# Reading a tryptophan-centred site on an archaeal PRC-barrel protein

The most distinctive residue of this site is a tryptophan on the target's surface, a broad aromatic face with greasy neighbours on one side and charged ones on the other. The target is a PRC-barrel domain-containing protein from Archaea, and the binder is a 65-residue minibinder. Everything here, structures and outcomes alike, is computed by a structural model: likely, but not verified by any measurement.

Target sequence: MSGKEAIPRSKLIGMQVYNPDGTYVGKIEDLAFIPGEKEILVKVRDRYGRSTDVEWDNLGGVGDIVILKEKVEVKPPPEKEKVICPTCGKPATYIQQYKRWYCYNCKKYL

Starting binder sequence: QQQPQSPLDSLEQVQQLHQQLVEMYERGEDPEEIMRMIEELKKEPWMQEWAQDFYDYFKELFKNQ

This is the structural model for those sequences.
Amino acid sequence: MSGKEAIPRSKLIGMQVYNPDGTYVGKIEDLAFIPGEKEILVKVRDRYGRSTDVEWDNLGGVGDIVILKEKVEVKPPPEKEKVICPTCGKPATYIQQYKRWYCYNCKKYL
Amino acid sequence: QQQPQSPLDSLEQVQQLHQQLVEMYERGEDPEEIMRMIEELKKEPWMQEWAQDFYDYFKELFKNQ
């Protein structure tokens, strides 16, 4: 009967984390004990595979999931640059050797 | 008592214990006493894994002295 309310380390790892507004942050993947510091950080891996540090004190609701006290933003990664040939409107190809964009349709460098 | 009142309370207890151990270390408490305290925590089933984290952390801290 004891420990029904307690969260062992292994149960915390893998819990889903949500912001107070219901947006998804990620899953807890690890904890960090910083040398010489009293604080514990929670490592949360987002849907893009990036790890975000969440402060222990920001854990607000804990049960089947974690709900944070303060919102943590999860931004998508920036899109790769896309270059379009202004003549034909087709995508250009980057030529690493010359560090220039080339349009195979128009057979020219941009 | 060490019985948590909620899942969140259990995590708050983990943080408080970590703080206590760091404060003992910072004021120069006997390393053997710190490690003995950590070993006593392992007697509670839910605390066993947390105490292992504390043990690993302080073991490395003491080796670097």

The tryptophan is W56 of the target. Around it lie the target loop through A6 and I7, the helix carrying R9, the edge from L59 to V62, and strands that present F33 and K38. The binder covers this surface with two helices. From helix 1, L11, V14 and Q15 sit against W56, while H18 and E23 reach K38. From helix 3, W50 also meets W56, D53 pairs with R9, and F54 and Y57 lie on F33. Each round below changes the incumbent, the best design so far.

## The W56 face and the K38 strand

The first round makes two changes in helix 1, V14D/E23N. In this variant, the binder's hold on the target is predicted to be far weaker, and the incumbent stays. In the starting design, the binder's V14 rests on the target's W56, and its E23 forms a salt bridge with the target's K38. With both changes in place, the model no longer settles on a trustworthy arrangement, so there are no new contacts to read. A plausible reason is that D14 puts a charge against an aromatic surface while N23 gives up a charge that suited K38. The two effects cannot be separated here.

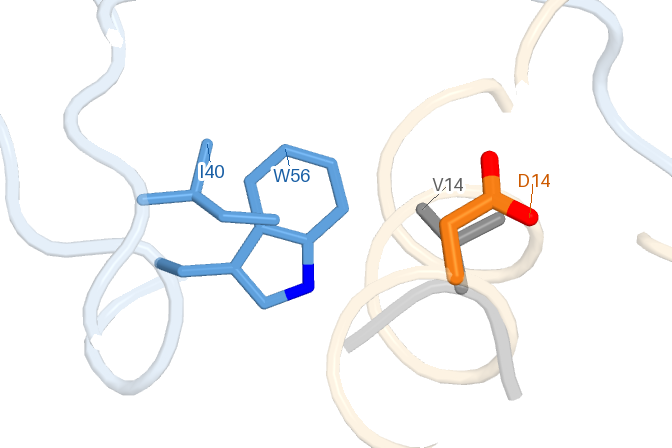
Close-up of V14D laid onto the earlier design's pose, with the old side chain gray, the new one orange, and the target's I40 and W56 blue. Throughout, dashed lines are the polar contacts of just the one model drawn; some don't hold up in repeat predictions, and the text doesn't count them.

The next round is Q3N/H18F, one change in the binder's leading loop and one in helix 1. It is flagged as a probable no-op for predicted affinity, and the incumbent is kept. Residue 3 has no steady contact with the target before or after. H18 lies on the target's F33, K38 and I40 and hydrogen-bonds to the backbone of K38; F18 keeps the three packing contacts but loses the hydrogen bond. Elsewhere, the binder's E26 gains a salt bridge with K38. Perhaps the aromatic ring's greasy contact makes up for the lost polar one, leaving little net change.

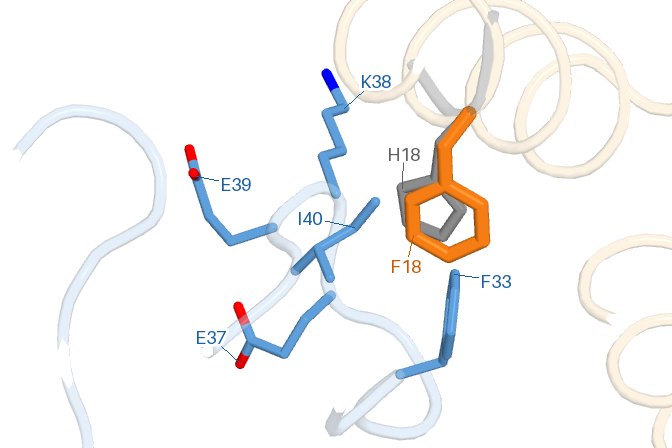
Close-up of H18F, with the target's F33, E37, K38, E39 and I40.

## The A6 and I7 loop

Now S10L, near the start of helix 1. Set against the incumbent, the variant is predicted to bind far less well, and it is dropped. The binder's S10 is a small residue tucked against the target's A6, with its side chain hydrogen-bonded to the backbone of I7. Leucine is bulkier and cannot make that hydrogen bond, and the model finds no reliable arrangement for the variant. Lost polarity and added size are both reasonable suspects.

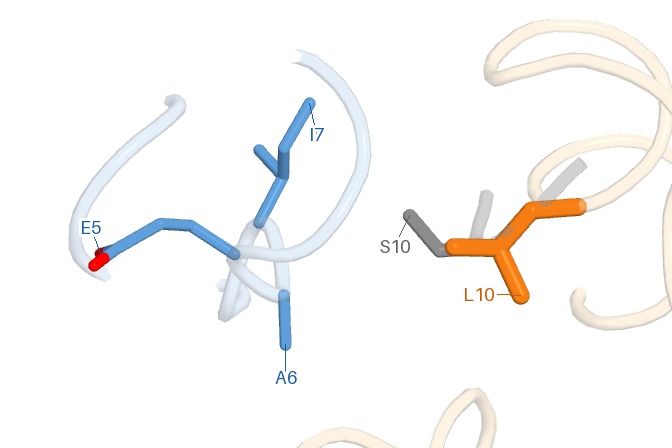
Close-up of S10L, with the target's E5, A6 and I7.

The following round is Q5P, in the binder's leading loop. Should the binder carry it, its affinity for the target is expected to fall, so the incumbent remains. Q5 only grazes the target's E5, and P5 makes equally light contact with K4, E5 and A6. Nearby, the binder's P4 comes off A6. Further along, Q15 trades its hydrogen bond to the target's D57 for one to the backbone of I40, and also rests on E39. These shifts do not clearly explain the decline; the lost P4 contact may be part of it.

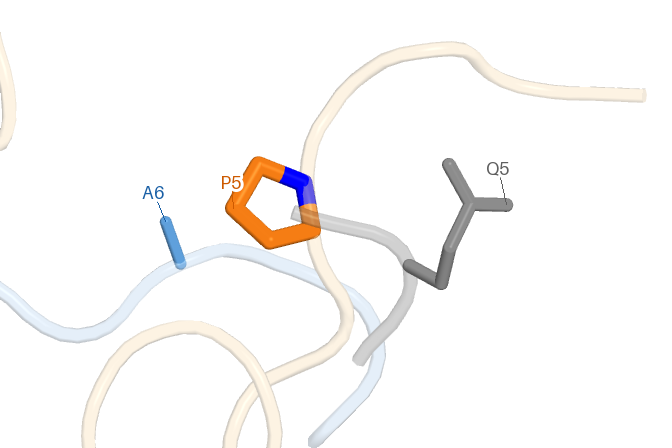
Close-up of Q5P, with the target's A6.

Next comes S6D, one residue along in the same loop. The change seems to diminish affinity, by the model's prediction, and is not carried forward. Both S6 and D6 touch the target's E5 only faintly, and the one other difference is that Q15 loses its hydrogen bond to D57. An aspartate beside a glutamate places two negative charges close together, which probably does not help, though the contacts themselves say little.

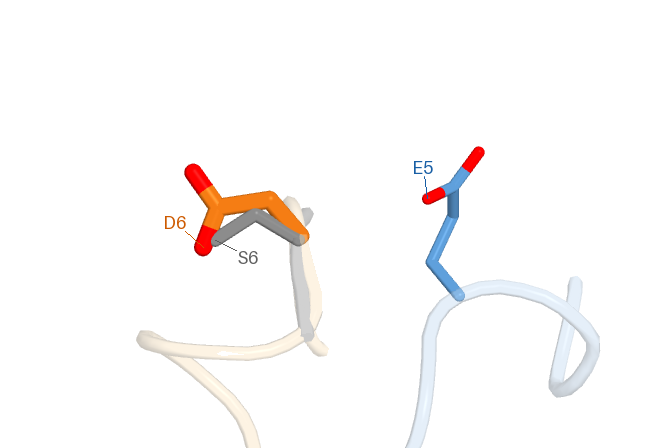
Close-up of S6D, with the target's E5.

The same loop position changes again in S6H/E23V, along with a residue in helix 1. The annotation for the pair is strongly affinity-reducing, as a prediction, and the incumbent stands. H6 loses even the faint touch on the target's E5. E23, which had a salt bridge with K38, becomes a valine that only skims that lysine. Losing a negative charge opposite a positive one is the likelier cost, but the changes came together and neither can be blamed alone.

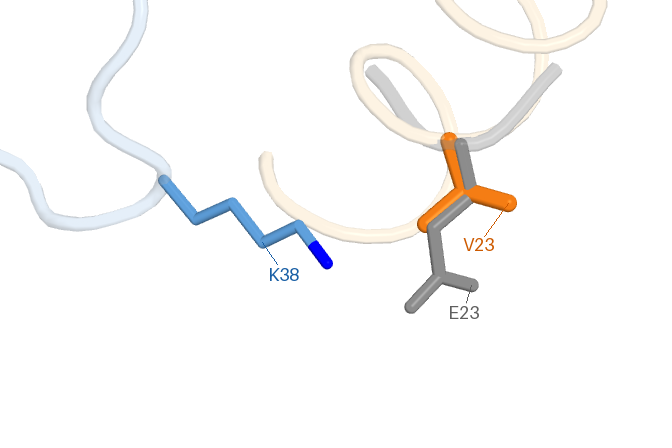
Close-up of E23V, with the target's K38.

## Between the I7 loop and the L59 to V62 edge

L8I falls at the start of helix 1. In this variant, the binder's hold on the target is predicted to be about the same, and the incumbent is retained. L8 lightly touches the target's L59, G60 and V62, whereas I8 settles more firmly on L59 alone. Q15 again swaps D57 for the backbone of I40 and contact with E39, just as it did with Q5P, yet here without a predicted penalty. Isoleucine and leucine are similar in size and greasiness, which fits the small effect.

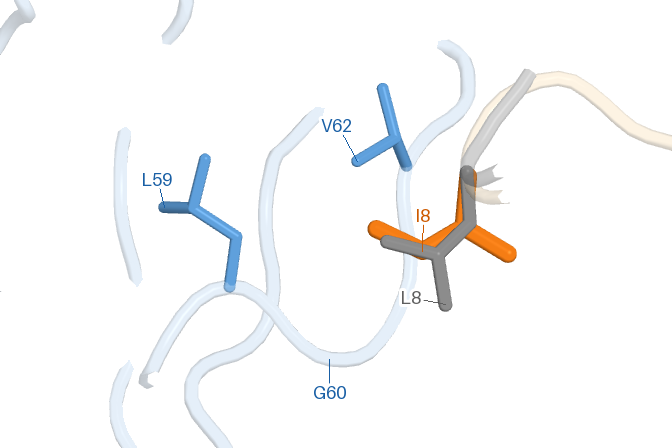
Close-up of L8I, with the target's L59, G60 and V62.

Position 10 returns with S10H. The flag on it is a large predicted loss of affinity, and it goes no further. H10 actually keeps the hydrogen bond to the backbone of the target's I7 and packs on both A6 and I7. Around it, however, the binder's L11 comes away from I7 and W46 comes away from A6. Histidine is much larger than serine, so crowding may disturb these neighbours; the contacts alone hardly account for so steep a drop.

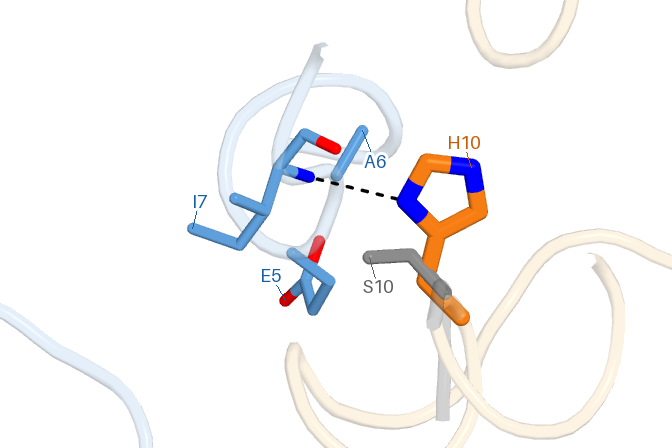
Close-up of S10H, with the target's E5, A6 and I7.

Position 8 also returns, as L8M. Set against the incumbent, this variant is predicted to bind better, and it becomes the new incumbent. Where L8 made only light contact, M8 packs on the target's L59, G61 and V62. Methionine's longer, flexible, nonpolar side chain probably covers this edge more fully. The hydrogen bond from Q15 to D57 disappears here too, so that bond does not appear to decide the outcome.

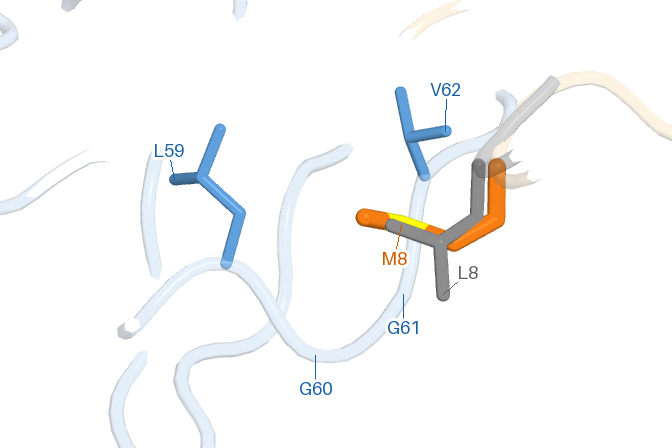
Close-up of L8M, with the target's L59, G60, G61 and V62.

With M8 in place, the next change is L11F, one helical turn before V14. Should the binder carry it, affinity is expected to fall sharply, and the incumbent is unchanged. L11 packs on the target's I7, L12, W56 and V62, and its backbone hydrogen-bonds to W56. F11 stays on W56 and V62 and adds L59, but gives up I7, L12 and the backbone bond. The binder's E23 also loses its salt bridge with K38. The larger, rigid ring probably fits poorly in a space that leucine fills.

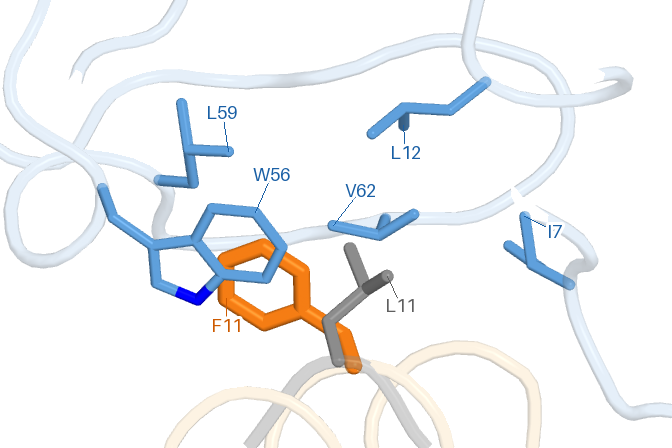
Close-up of L11F, with the target's I7, L12, W56, L59 and V62.

## The R9 helix and the F33 to K38 strands

Two changes in helix 3 arrive together, W50Y/Y57L. They seem to enhance predicted affinity, and both are carried forward. W50 hydrogen-bonds to the backbone of the target's I7 and packs on P8, R9, L12, L31 and W56. Y50 keeps most of this, losing L12 but adding a hydrogen bond to the backbone of R9. Y57 sits on F33; L57 keeps that contact and adds P35, where the binder's L61 now packs as well. A smaller aromatic with a hydroxyl and a greasier residue near P35 both look suitable, but the gain belongs to the pair.

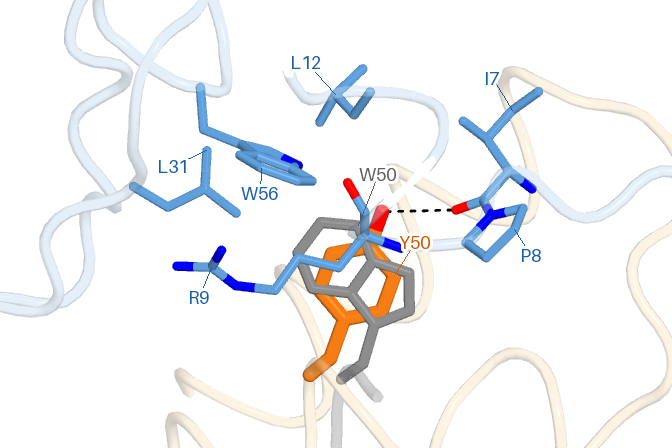
Close-up of W50Y, with the target's I7, P8, R9, L12, L31 and W56.

H18F now appears by itself, on an incumbent that already carries M8, Y50 and L57. The annotation is affinity-enhancing, again as a prediction, and F18 joins the incumbent. The hydrogen bond from H18 to the backbone of the target's K38 is lost, but F18 packs on F33, I34, P35, K38, E39 and I40, a wider spread than the histidine had. The binder's V22 gains P35, and E26 gains a salt bridge with K38. Broad nonpolar contact probably outweighs the lost bond. The earlier neutral result came with Q3N and in a different background, so the reason for the difference remains open.

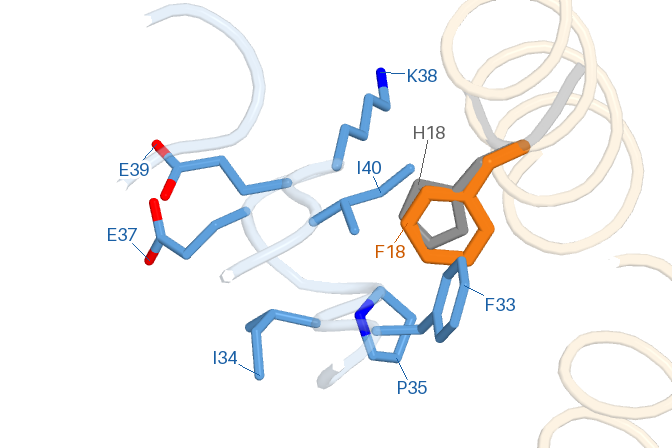
Close-up of H18F, with the target's F33, I34, P35, E37, K38, E39 and I40.

E26Q follows, further along helix 1. In this variant, the binder's hold on the target is predicted to be weaker, and E26 is kept. Q26 cannot form the salt bridge with the target's K38 and instead hydrogen-bonds to the backbone of G36. F18 also leaves E39. The simplest inference is that a negative charge serves better beside this lysine than a neutral amide does.

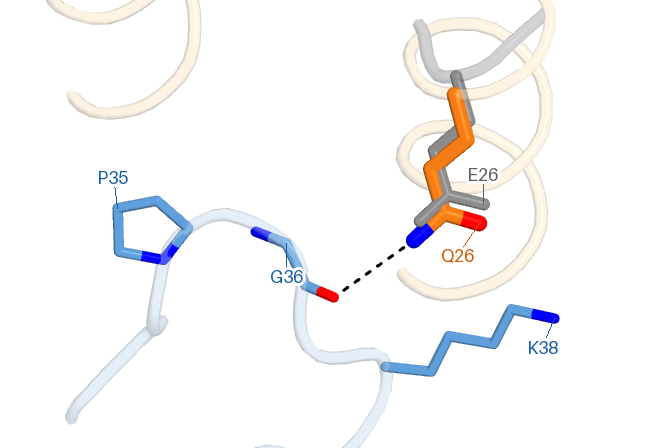
Close-up of E26Q, with the target's P35, G36 and K38.

## W56, R9 and I7

Position 11 changes once more, this time as L11M. The flag on it is a possible no-op for predicted affinity, and the incumbent keeps its leucine. M11 still packs on the target's W56 and keeps the backbone hydrogen bond to it, trading contact with V62 for I7 and L12. Methionine is flexible and nonpolar, close to leucine in character, so it can plausibly occupy this space where phenylalanine did not.

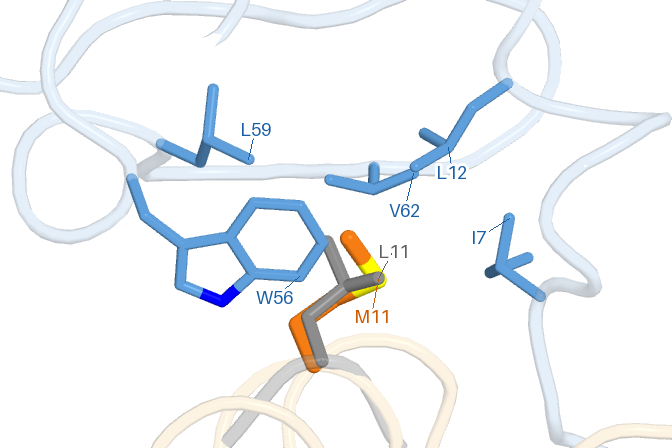
Close-up of L11M, with the target's I7, L12, W56, L59 and V62.

In helix 3, the next round is D53N. Set against the incumbent, it is predicted to be far inferior, and D53 stays. The aspartate forms a salt bridge with the target's R9 and packs on R9 and F33. Asparagine is nearly the same size but carries no charge, and the model finds no dependable arrangement for it. Loss of the charge pairing is the likely cause.

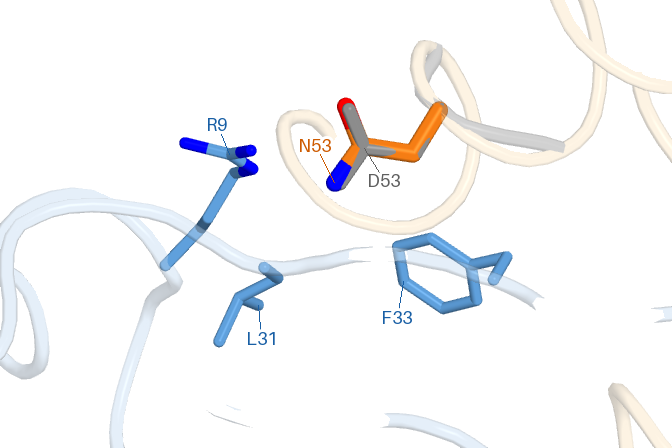
Close-up of D53N laid onto the earlier design's pose, with the target's R9, L31 and F33.

P7D sits at the start of helix 1. The change seems to diminish affinity, as modelled, and is not adopted. P7 packs on the target's I7; D7 has no steady contact at all. The binder's P4 also leaves A6, M8 leaves G61 and L11 leaves V62. A charged residue is a poor substitute for a nonpolar one against I7, and that probably loosens this end of the helix.

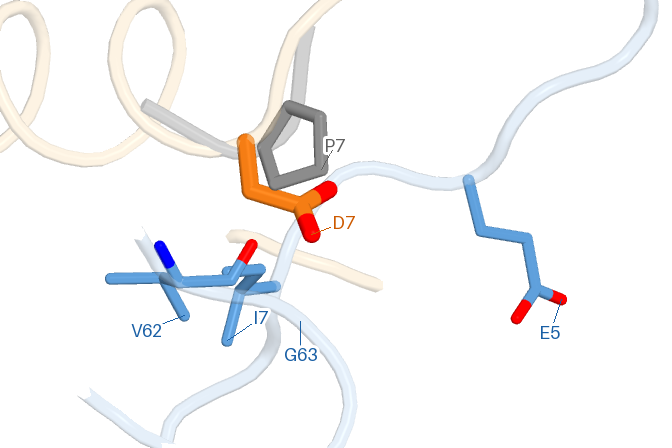
Close-up of P7D, with the target's E5, I7, V62 and G63.

## The finished design

The overall best design is the starting binder with L8M, H18F, W50Y and Y57L. Its predicted affinity is far better than the start's, and the model is confident in its interface.

Final binder sequence: QQQPQSPMDSLEQVQQLFQQLVEMYERGEDPEEIMRMIEELKKEPWMQEYAQDFYDLFKELFKNQ

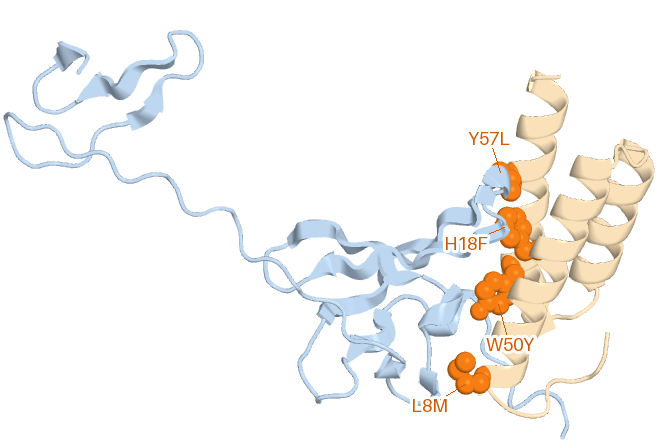
The whole final complex, with the target pale blue, the binder pale orange, and the side chains that differ from the start shown as orange spheres.

## What this target wants from a binder

The predictions favor a nonpolar seam along helix 1. Against the target's W56, position 11 wants a flexible, medium-sized side chain: leucine and methionine are predicted to be equivalent, phenylalanine much worse. V14 also suits W56, although the evidence against a charge there comes from a paired change. At the edge from L59 to V62, position 8 favors methionine over leucine, with isoleucine no better than leucine. Proline at position 7 suits I7, and aspartate does not.

Position 10 is best kept small and polar. Serine fits against A6 and bonds to the backbone of I7, while leucine and histidine are both predicted to be costly. In the leading loop, proline at 5 and aspartate at 6 are best avoided, though the contacts explain neither fully.

Charge matters at two places. D53 should stay acidic opposite R9, and E26 opposite K38. E23 can also pair with K38, but it changed only alongside other residues, so its own worth is unsettled.

Across the F33 to K38 strands, the predictions favor broad nonpolar cover: phenylalanine at 18, at least in the later background, and leucine at 57 near P35. Tyrosine at 50 keeps contact with W56's surroundings and the R9 helix, but its benefit is known only together with that of L57. The broader lesson is to match greasy surface with flexible or well-placed nonpolar side chains, keep acids facing R9 and K38, and leave the tight spot beside A6 to a small residue.